The target is a pentapeptide repeat-containing protein from Listeria monocytogenes.

Target sequence: MNQAELDVVIEKHEKWLRDGYGERANLSYADLRRADLSGANLRGANLSYANLSYADLRRADLSGANLRGANLSYANLSYADLRRADLSGANLRRANL

Starting minibinder: MPKYKYKVYEGKGGYLYVFVIYDPDDENLPVLVVKVIDVPEDTTREEAEEIGKAEADELEANA

Co-folded model of the target and the binder:
Amino acid sequence: MNQAELDVVIEKHEKWLRDGYGERANLSYADLRRADLSGANLRGANLSYANLSYADLRRADLSGANLRGANLSYANLSYADLRRADLSGANLRRANL
Amino acid sequence: MPKYKYKVYEGKGGYLYVFVIYDPDDENLPVLVVKVIDVPEDTTREEAEEIGKAEADELEANA
């Protein structure tokens, strides 16, 4: 998916976090290679099996997110919030933490 | 060379995350998260590394 489509998904997710009316992000299996997610609020998002290789996740809120099986190779996760995230089976080869 | 390893990551707010990983020491293969160990907020980096090492060593011994 392209960055503009991703930004819409995140906007709906943020509304869902505020008042429940938006839509929780479902990005499972999404192609997010090299995506700009820096500072994004992805709390509780479904990112299972997403391809996040080379993605910019600096300072992202990923707390409680489902990252099971995600490809995070070469992703930048510095300063991300990973509390209670499910990272089982995620690929972290050369990820920046 | 052991393949189960650990990494202590300092995240937002200074919280420590203890990752237990499987690293086959082959650049063509993934480095897989086995688990993330929750540690109390007052855990020192030294304590977190001891926890990670103990878990990685246990996995290696049972491999």
């Amino acid at each position: 998916m392209n960055q503009a489509e991703l930004d819409v998904v995140i906007e709906k997710h943020e509304k869902w976090l505020r008042d429940g009316y938006g839509e929780r992000a479902n990005l499972s299996y999404a192609d997010l290679r090299r995506a700009d997610l820096s500072g994004a609020n992805l709390r509780g998002a479904n990112l299972s099996y997403a391809n996040l290789s080379y993605a910019d996740l600096r300072r992202a809120d990923l707390s409680g997110a489902n990252l099971r099986g995600a490809n995070l190779s070469y992703a930048n996760l510095s300063y991300a919030d990973l509390r209670r995230a499910d990272l089982s089976g995620a690929n972290l080869r050369r990820a920046n933490l | 060379m052991p393949k189960y390893k650990y990494k202590v990551y300092e995240g937002k707010g200074g919280y420590l995350y203890v990752f237990v990983i499987y690293d086959p020491d082959d650049e063509n293969l993934p480095v897989l998260v086995v688990k993330v160990i929750d540690v109390p907020e007052d855990t020192t980096r030294e304590e977190a590394e001891e926890i990670g090492k103990a878990e990685a060593d246990e996995l290696e011994a049972n491999a």

Every structure and binding effect described here is a computational prediction rather than a measurement.

The first mutant has tryptophan in place of Phe19, a residue on the binder's second strand that rests against target Leu87 and Leu92. Following this change, the binder is predicted to bind more weakly than its parent, the starting design, which is kept. The mutant cannot be placed reliably on the target; the larger ring may crowd these leucines.

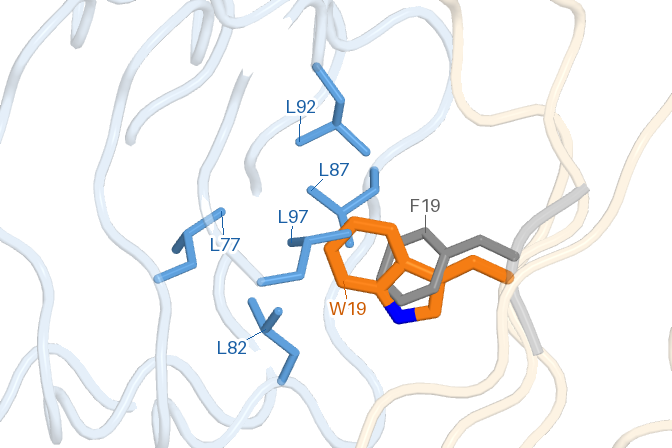
Tryptophan in place of Phe19 near target Leu87 and Leu92, with the old side chain gray, the new one orange and target residues blue. Dashes in these pictures mark polar contacts in a single prediction; some don't hold up in repeat predictions, and the text doesn't count them.

Next comes phenylalanine in place of Leu32, which lies against target Asn91 from the third strand. Relative to the parent, predicted binding deteriorates, and leucine stays. No dependable bound structure emerges, though an aromatic ring may fit poorly beside the small polar asparagine.

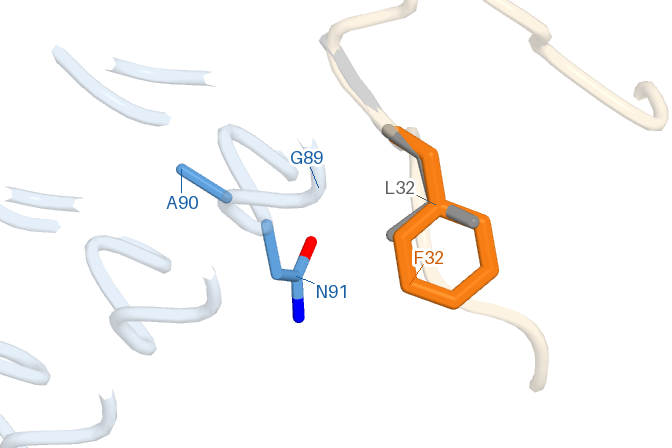
Phenylalanine in place of Leu32, with target Gly89, Ala90 and Asn91.

Another mutant combines threonine in place of Lys12, proline in place of Val31 and isoleucine in place of Val33. Loop residue Lys12 grazes target Tyr79 and Ala80. Val31, just before the third strand, pairs its backbone with target Leu92, while Val33 pairs with Gly89 and Ala90 and nestles against Leu87 and Leu92. The changes seem to hurt predicted binding badly and are dropped. The binding mode is uncertain. Proline lacks the amide hydrogen used in backbone pairing, making it a suspect, but its effect is not isolated.

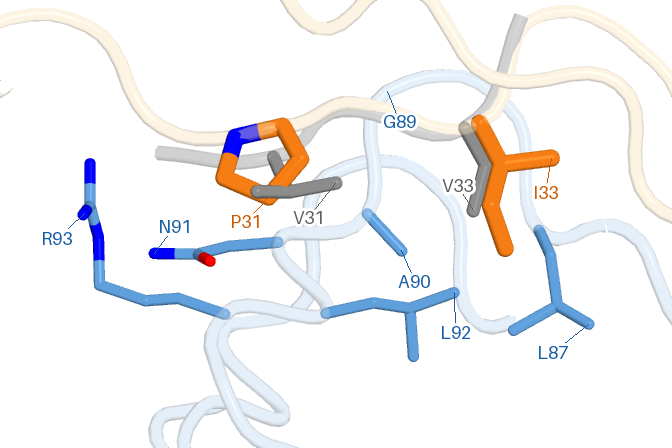
Isoleucine in place of Val33 and proline in place of Val31, with target Leu87 and Gly89 through Arg93.

Glutamate then goes in place of each of Lys7, Asp23 and Asp38. First-strand Lys7 contacts target Leu97; in the loops, Asp23 forms a salt bridge with target Arg93 and Asp38 has no lasting partner. It would seem that these changes leave predicted affinity higher, and this mutant becomes the parent. Glu7 makes no steady contact, Glu23 keeps the bridge, and Glu38 reaches target Arg83 and the backbone of Arg84. Binder Glu27 adds a backbone hydrogen bond to Arg93. Longer reach and extra negative charge may suit this arginine-rich surface, though no single change can be credited.

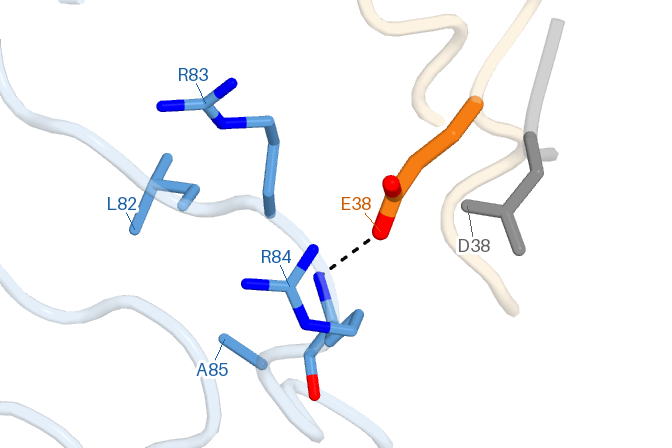
Glutamate in place of Asp38, with target Arg83 and Arg84.

Leucine in place of Tyr17 alters a second-strand residue that lies on target Leu82 and Arg83 and hydrogen bonds to their backbone. The prediction on this target is a probable improvement, and the mutant becomes the parent. Leu17 touches only Leu82, while binder Tyr15 gains hydrogen bonds to the backbone of target Ala80 and Leu82. The Glu23 salt bridge and Glu38's packing against Arg83 are lost. The smaller hydrophobic side chain may cover Leu82 while letting Tyr15 settle closer.

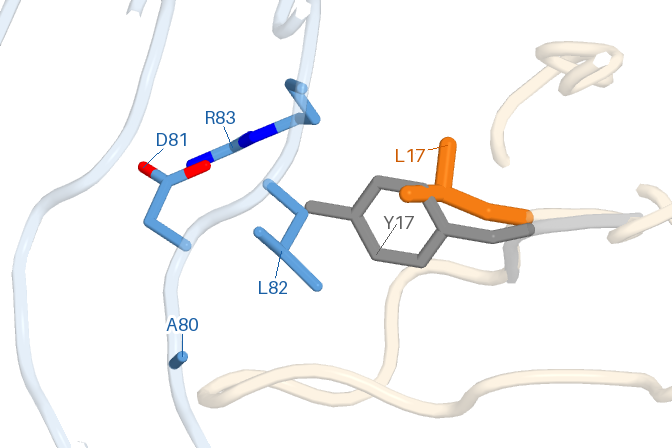
Leucine in place of Tyr17, with target Ala80 through Arg83.

The next mutant has tryptophan in place of Tyr15, glutamine in place of Pro24 and phenylalanine in place of Val33. Tyr15 makes the bonds just described, loop residue Pro24 skims target Arg93, and Val33 sits against target Leu87, Ala90 and Leu92. By computation this is probably a far worse binder, so the parent stands. Its placement is unresolved. Losing the tyrosine hydroxyl or overfilling the valine's space could each contribute.

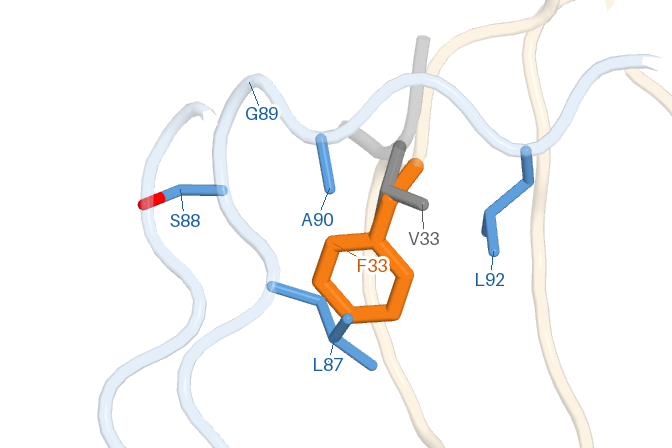
Phenylalanine in place of Val33, with target Leu87, Ala90 and Leu92.

Arginine in place of Tyr9 comes with methionine in place of Leu29, phenylalanine in place of Leu32 and serine in place of Glu38. First-strand Tyr9 hydrogen bonds to the backbone of target Leu77 and Ala80 and covers Leu82 and Leu97; the others meet target Arg93, Asn91 and Arg84, respectively. Following these changes, the binder is expected to bind much more weakly, and none is kept. No trustworthy complex is obtained. A charge among leucines is plausibly costly, and Phe32 is already unfavorable alone.

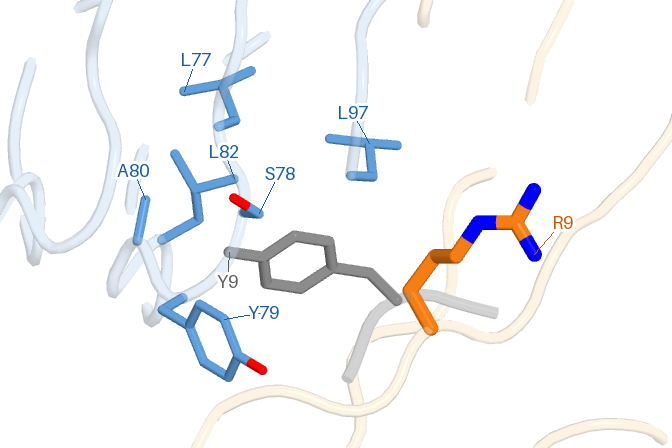
Arginine in place of Tyr9, with target Leu77, Ala80, Leu82 and Leu97.

Tyrosine in place of Glu55 changes a helix position with no regular target contact. Relative to the parent, predicted binding persists about unchanged, and the parent is retained. Binder Glu38 now leans on target Arg84, but Tyr55 finds no partner, probably because it lies outside the interface.

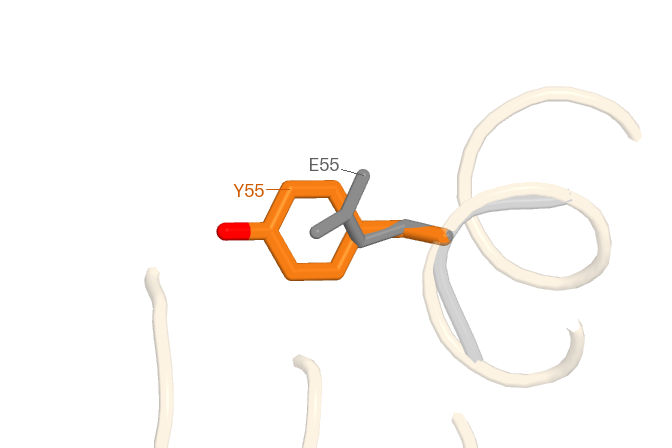
Tyrosine in place of Glu55, with no target residue near enough to draw.

A further mutant carries lysine in place of Glu7, valine in place of Leu17, proline in place of Glu23 and leucine in place of Pro30. Glu7 and Glu23 brush target Leu97 and Arg93, respectively, Leu17 covers target Leu82, and loop residue Pro30 rests on target Asn91. The set seems to hurt modelled binding greatly and is discarded. With no reliable bound arrangement, shorter reach at position 17 and a reshaped loop are only possible explanations.

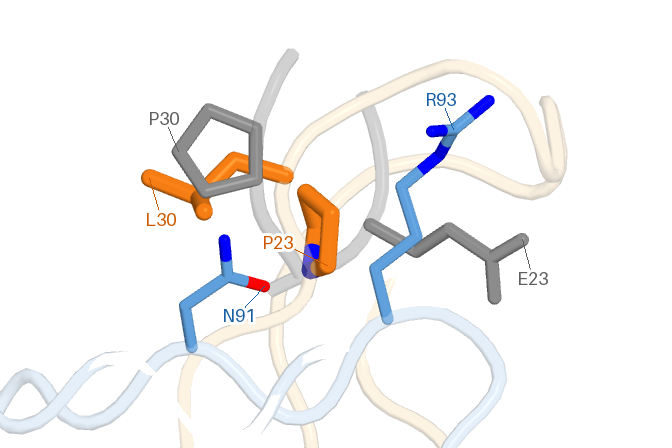
Leucine in place of Pro30 and proline in place of Glu23, with target Asn91 and Arg93.

Lysine in place of Glu7 is next combined with aspartate in place of both Glu10 and Glu23, and tyrosine in place of Leu17. First-strand Glu10 has no stable target contact; the others sit as just described. It would seem that this leaves computed affinity far lower, so the parent remains. Lys7 and Asp10 hold no steady contact, Asp23 bridges to target Arg93, and Tyr17 regains its bonds to the target backbone. Binder Tyr15 loses its own, and Glu27 releases Arg93. The two tyrosines may compete for the same stretch of backbone.

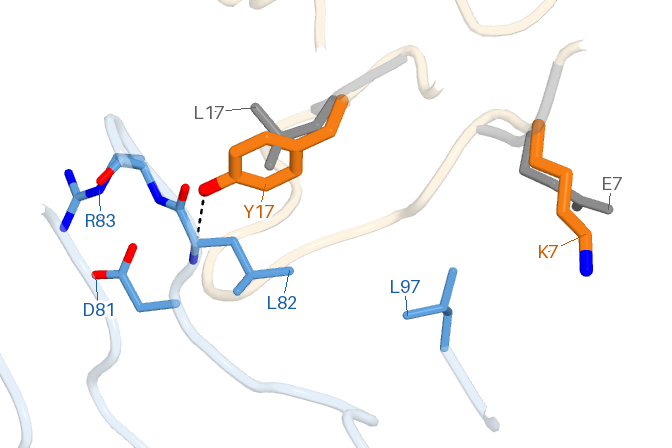
Tyrosine in place of Leu17 and lysine in place of Glu7, with target Leu82, Arg83 and Leu97.

Tyrosine in place of Pro30 replaces the loop residue resting on target Asn91. The prediction is a probable severe impairment, and proline stays. Tyr30 only grazes Asn91 and Arg93. The backbones of binder Asp26 and Glu27 let go of Arg93 while that of Asn28 engages it, suggesting that the rigid proline holds the loop in a useful shape.

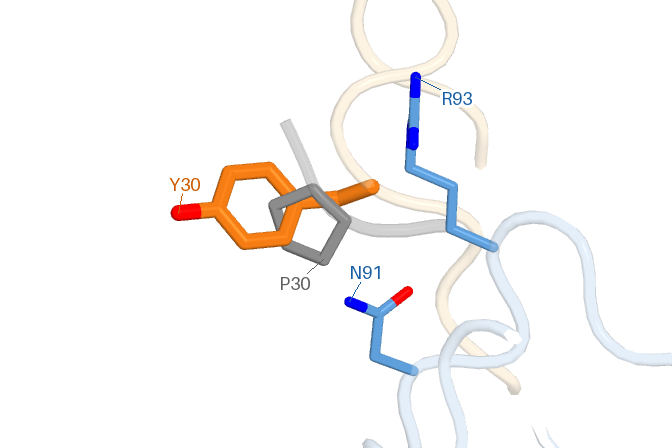
Tyrosine in place of Pro30, with target Asn91 and Arg93.

Another mutant has tyrosine in place of Leu17, lysine in place of Ile21 and aspartate in place of Glu23. Leu17 covers target Leu82, Glu23 skims target Arg93, and second-strand Ile21 has no consistent target partner. This is probably a much worse binder by prediction, and it is set aside. Asp23 forms its salt bridge, binder Lys12 meets target Asp81, and Lys21 gains nothing. Tyr17 again bonds to the target backbone as Tyr15 lets go, supporting the idea of competition, although Lys21 might also disturb the fold.

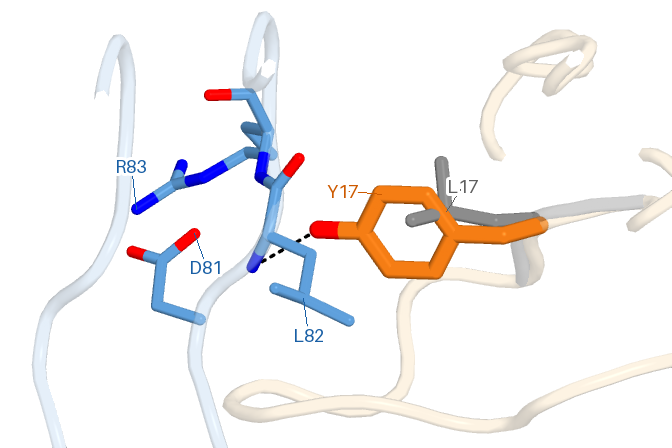
Tyrosine in place of Leu17, with target Asp81, Leu82 and Arg83.

Glutamine then goes in place of Asp26 and Glu38, and serine in place of Pro30 and Val33. Loop residues Asp26, Glu38 and Pro30 contact target Arg93, Arg84 and Asn91, respectively, and Val33 lies against target Leu87 and Leu92. Following these changes, predicted binding is far weaker, and the parent is kept. The new contacts are uncertain, but serine plausibly supplies neither proline's rigidity nor valine's hydrophobic surface.

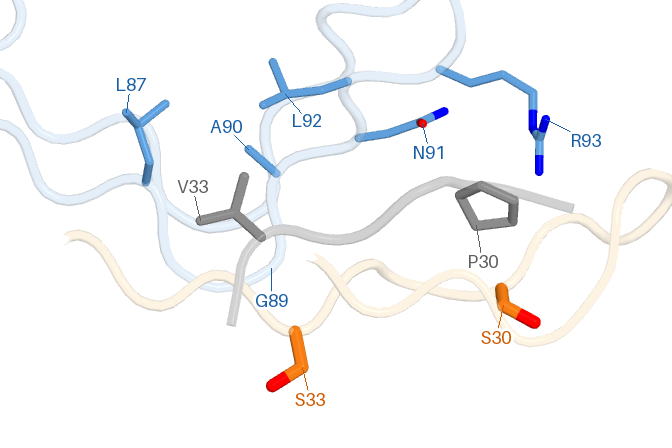
Serine in place of Val33 and Pro30, overlaid on the parent's pose, with target Leu87, Asn91 and Leu92.

Next are arginine in place of Lys12, leucine in place of Phe19, aspartate in place of Glu23 and isoleucine in place of Val31. Lys12 brushes target Tyr79 and Ala80, Phe19 covers target Leu87, Leu92 and Leu97, and Glu23 skims target Arg93, against which Val31 also lies. Relative to the parent, predicted binding improves, and all these changes carry forward. Arg12 hydrogen bonds to the backbone of target Arg59, lies along Tyr79 and pairs its backbone with Ala80. Asp23 restores the salt bridge, Ile31 keeps valine's contacts, and Leu19 only lightly touches Leu92 and Leu97. The added polar contacts may outweigh the lost packing, but the contributions are not separated.

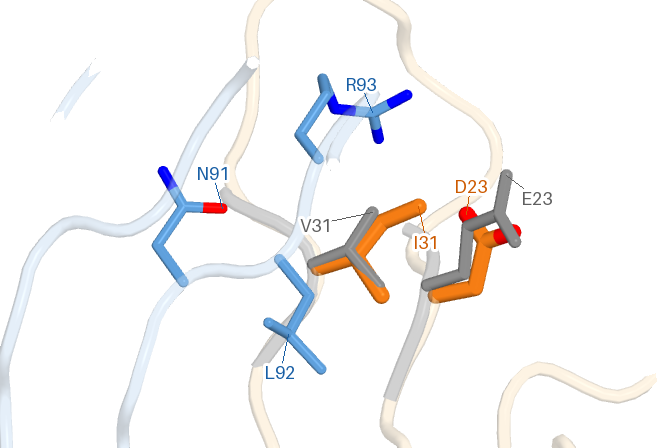
Isoleucine in place of Val31 and aspartate in place of Glu23, with target Asn91, Leu92 and Arg93.

Glutamine in place of Leu17 revisits the contact with target Leu82. The change seems to hurt predicted binding sharply, so leucine stays. Gln17 touches Leu82 and Arg83 and bonds to the Leu82 backbone, while binder Arg12 trades packing on target Tyr79 for a backbone bond. The new bonds may not repay the cost of burying a polar amide against leucine.

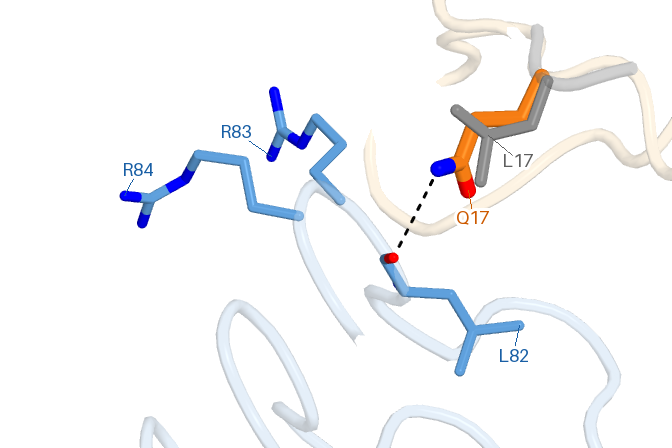
Glutamine in place of Leu17, with target Leu82, Arg83 and Arg84.

Valine in place of Leu29 alters a loop residue whose backbone hydrogen bonds to target Arg93. It would seem that this leaves predicted affinity lower, and the parent stands. The bond survives, and binder Arg12 loses its packing on target Tyr79. The local contacts do not explain the result.

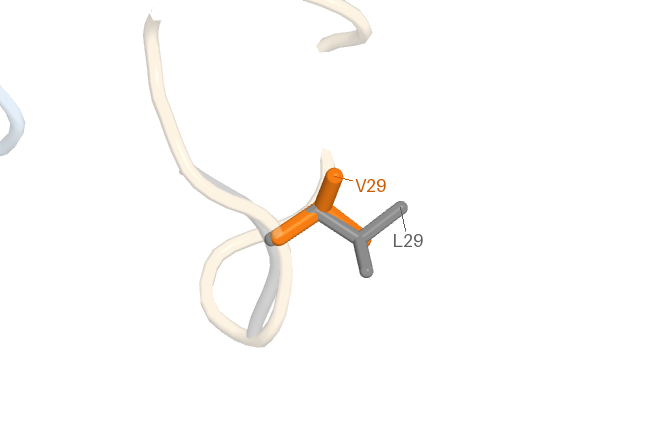
Valine in place of Leu29, with no target residue close enough to show.

The best design, predicted to bind far better than the start and with a confidently modelled interface, carries Glu7, Arg12, Leu17, Leu19, Ile31 and Glu38, with position 23 back to aspartate.

Final sequence: MPKYKYEVYEGRGGYLLVLVIYDPDDENLPILVVKVIEVPEDTTREEAEEIGKAEADELEANA

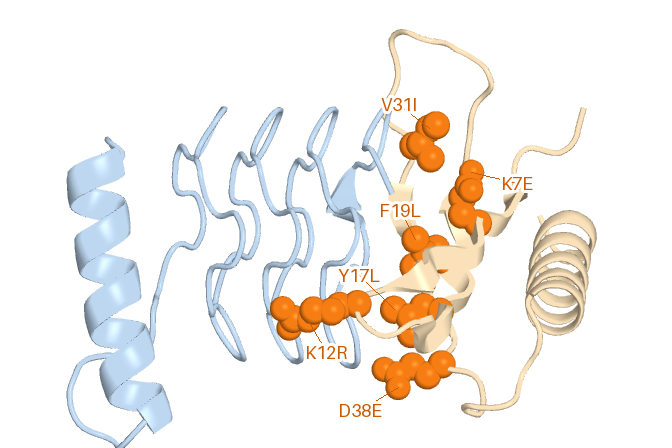
The final complex, with the target pale blue, the binder pale orange and side chains that differ from the start as orange spheres.

The predictions favor a binder that pairs with the target's backbone and covers its leucines. Binder positions 31 and 33 pair along target Gly89 to Leu92, with valine or isoleucine at 31 and valine at 33. Binder Tyr9 and Tyr15 bond to the backbone between target Leu77 and Leu82, and position 17 does better with leucine than with tyrosine or glutamine. At the edges, the favored design has Arg12 beside target Tyr79, Pro30 against target Asn91, and acids at 23, 27 and 38 near target arginines, though the charged changes are only assessed in combination. The predictions disfavor tryptophan at 19, valine at 29, tyrosine at 30 and phenylalanine at 32, as well as the tested combinations that put proline at 31 or replace Tyr9, Tyr15 or Val33.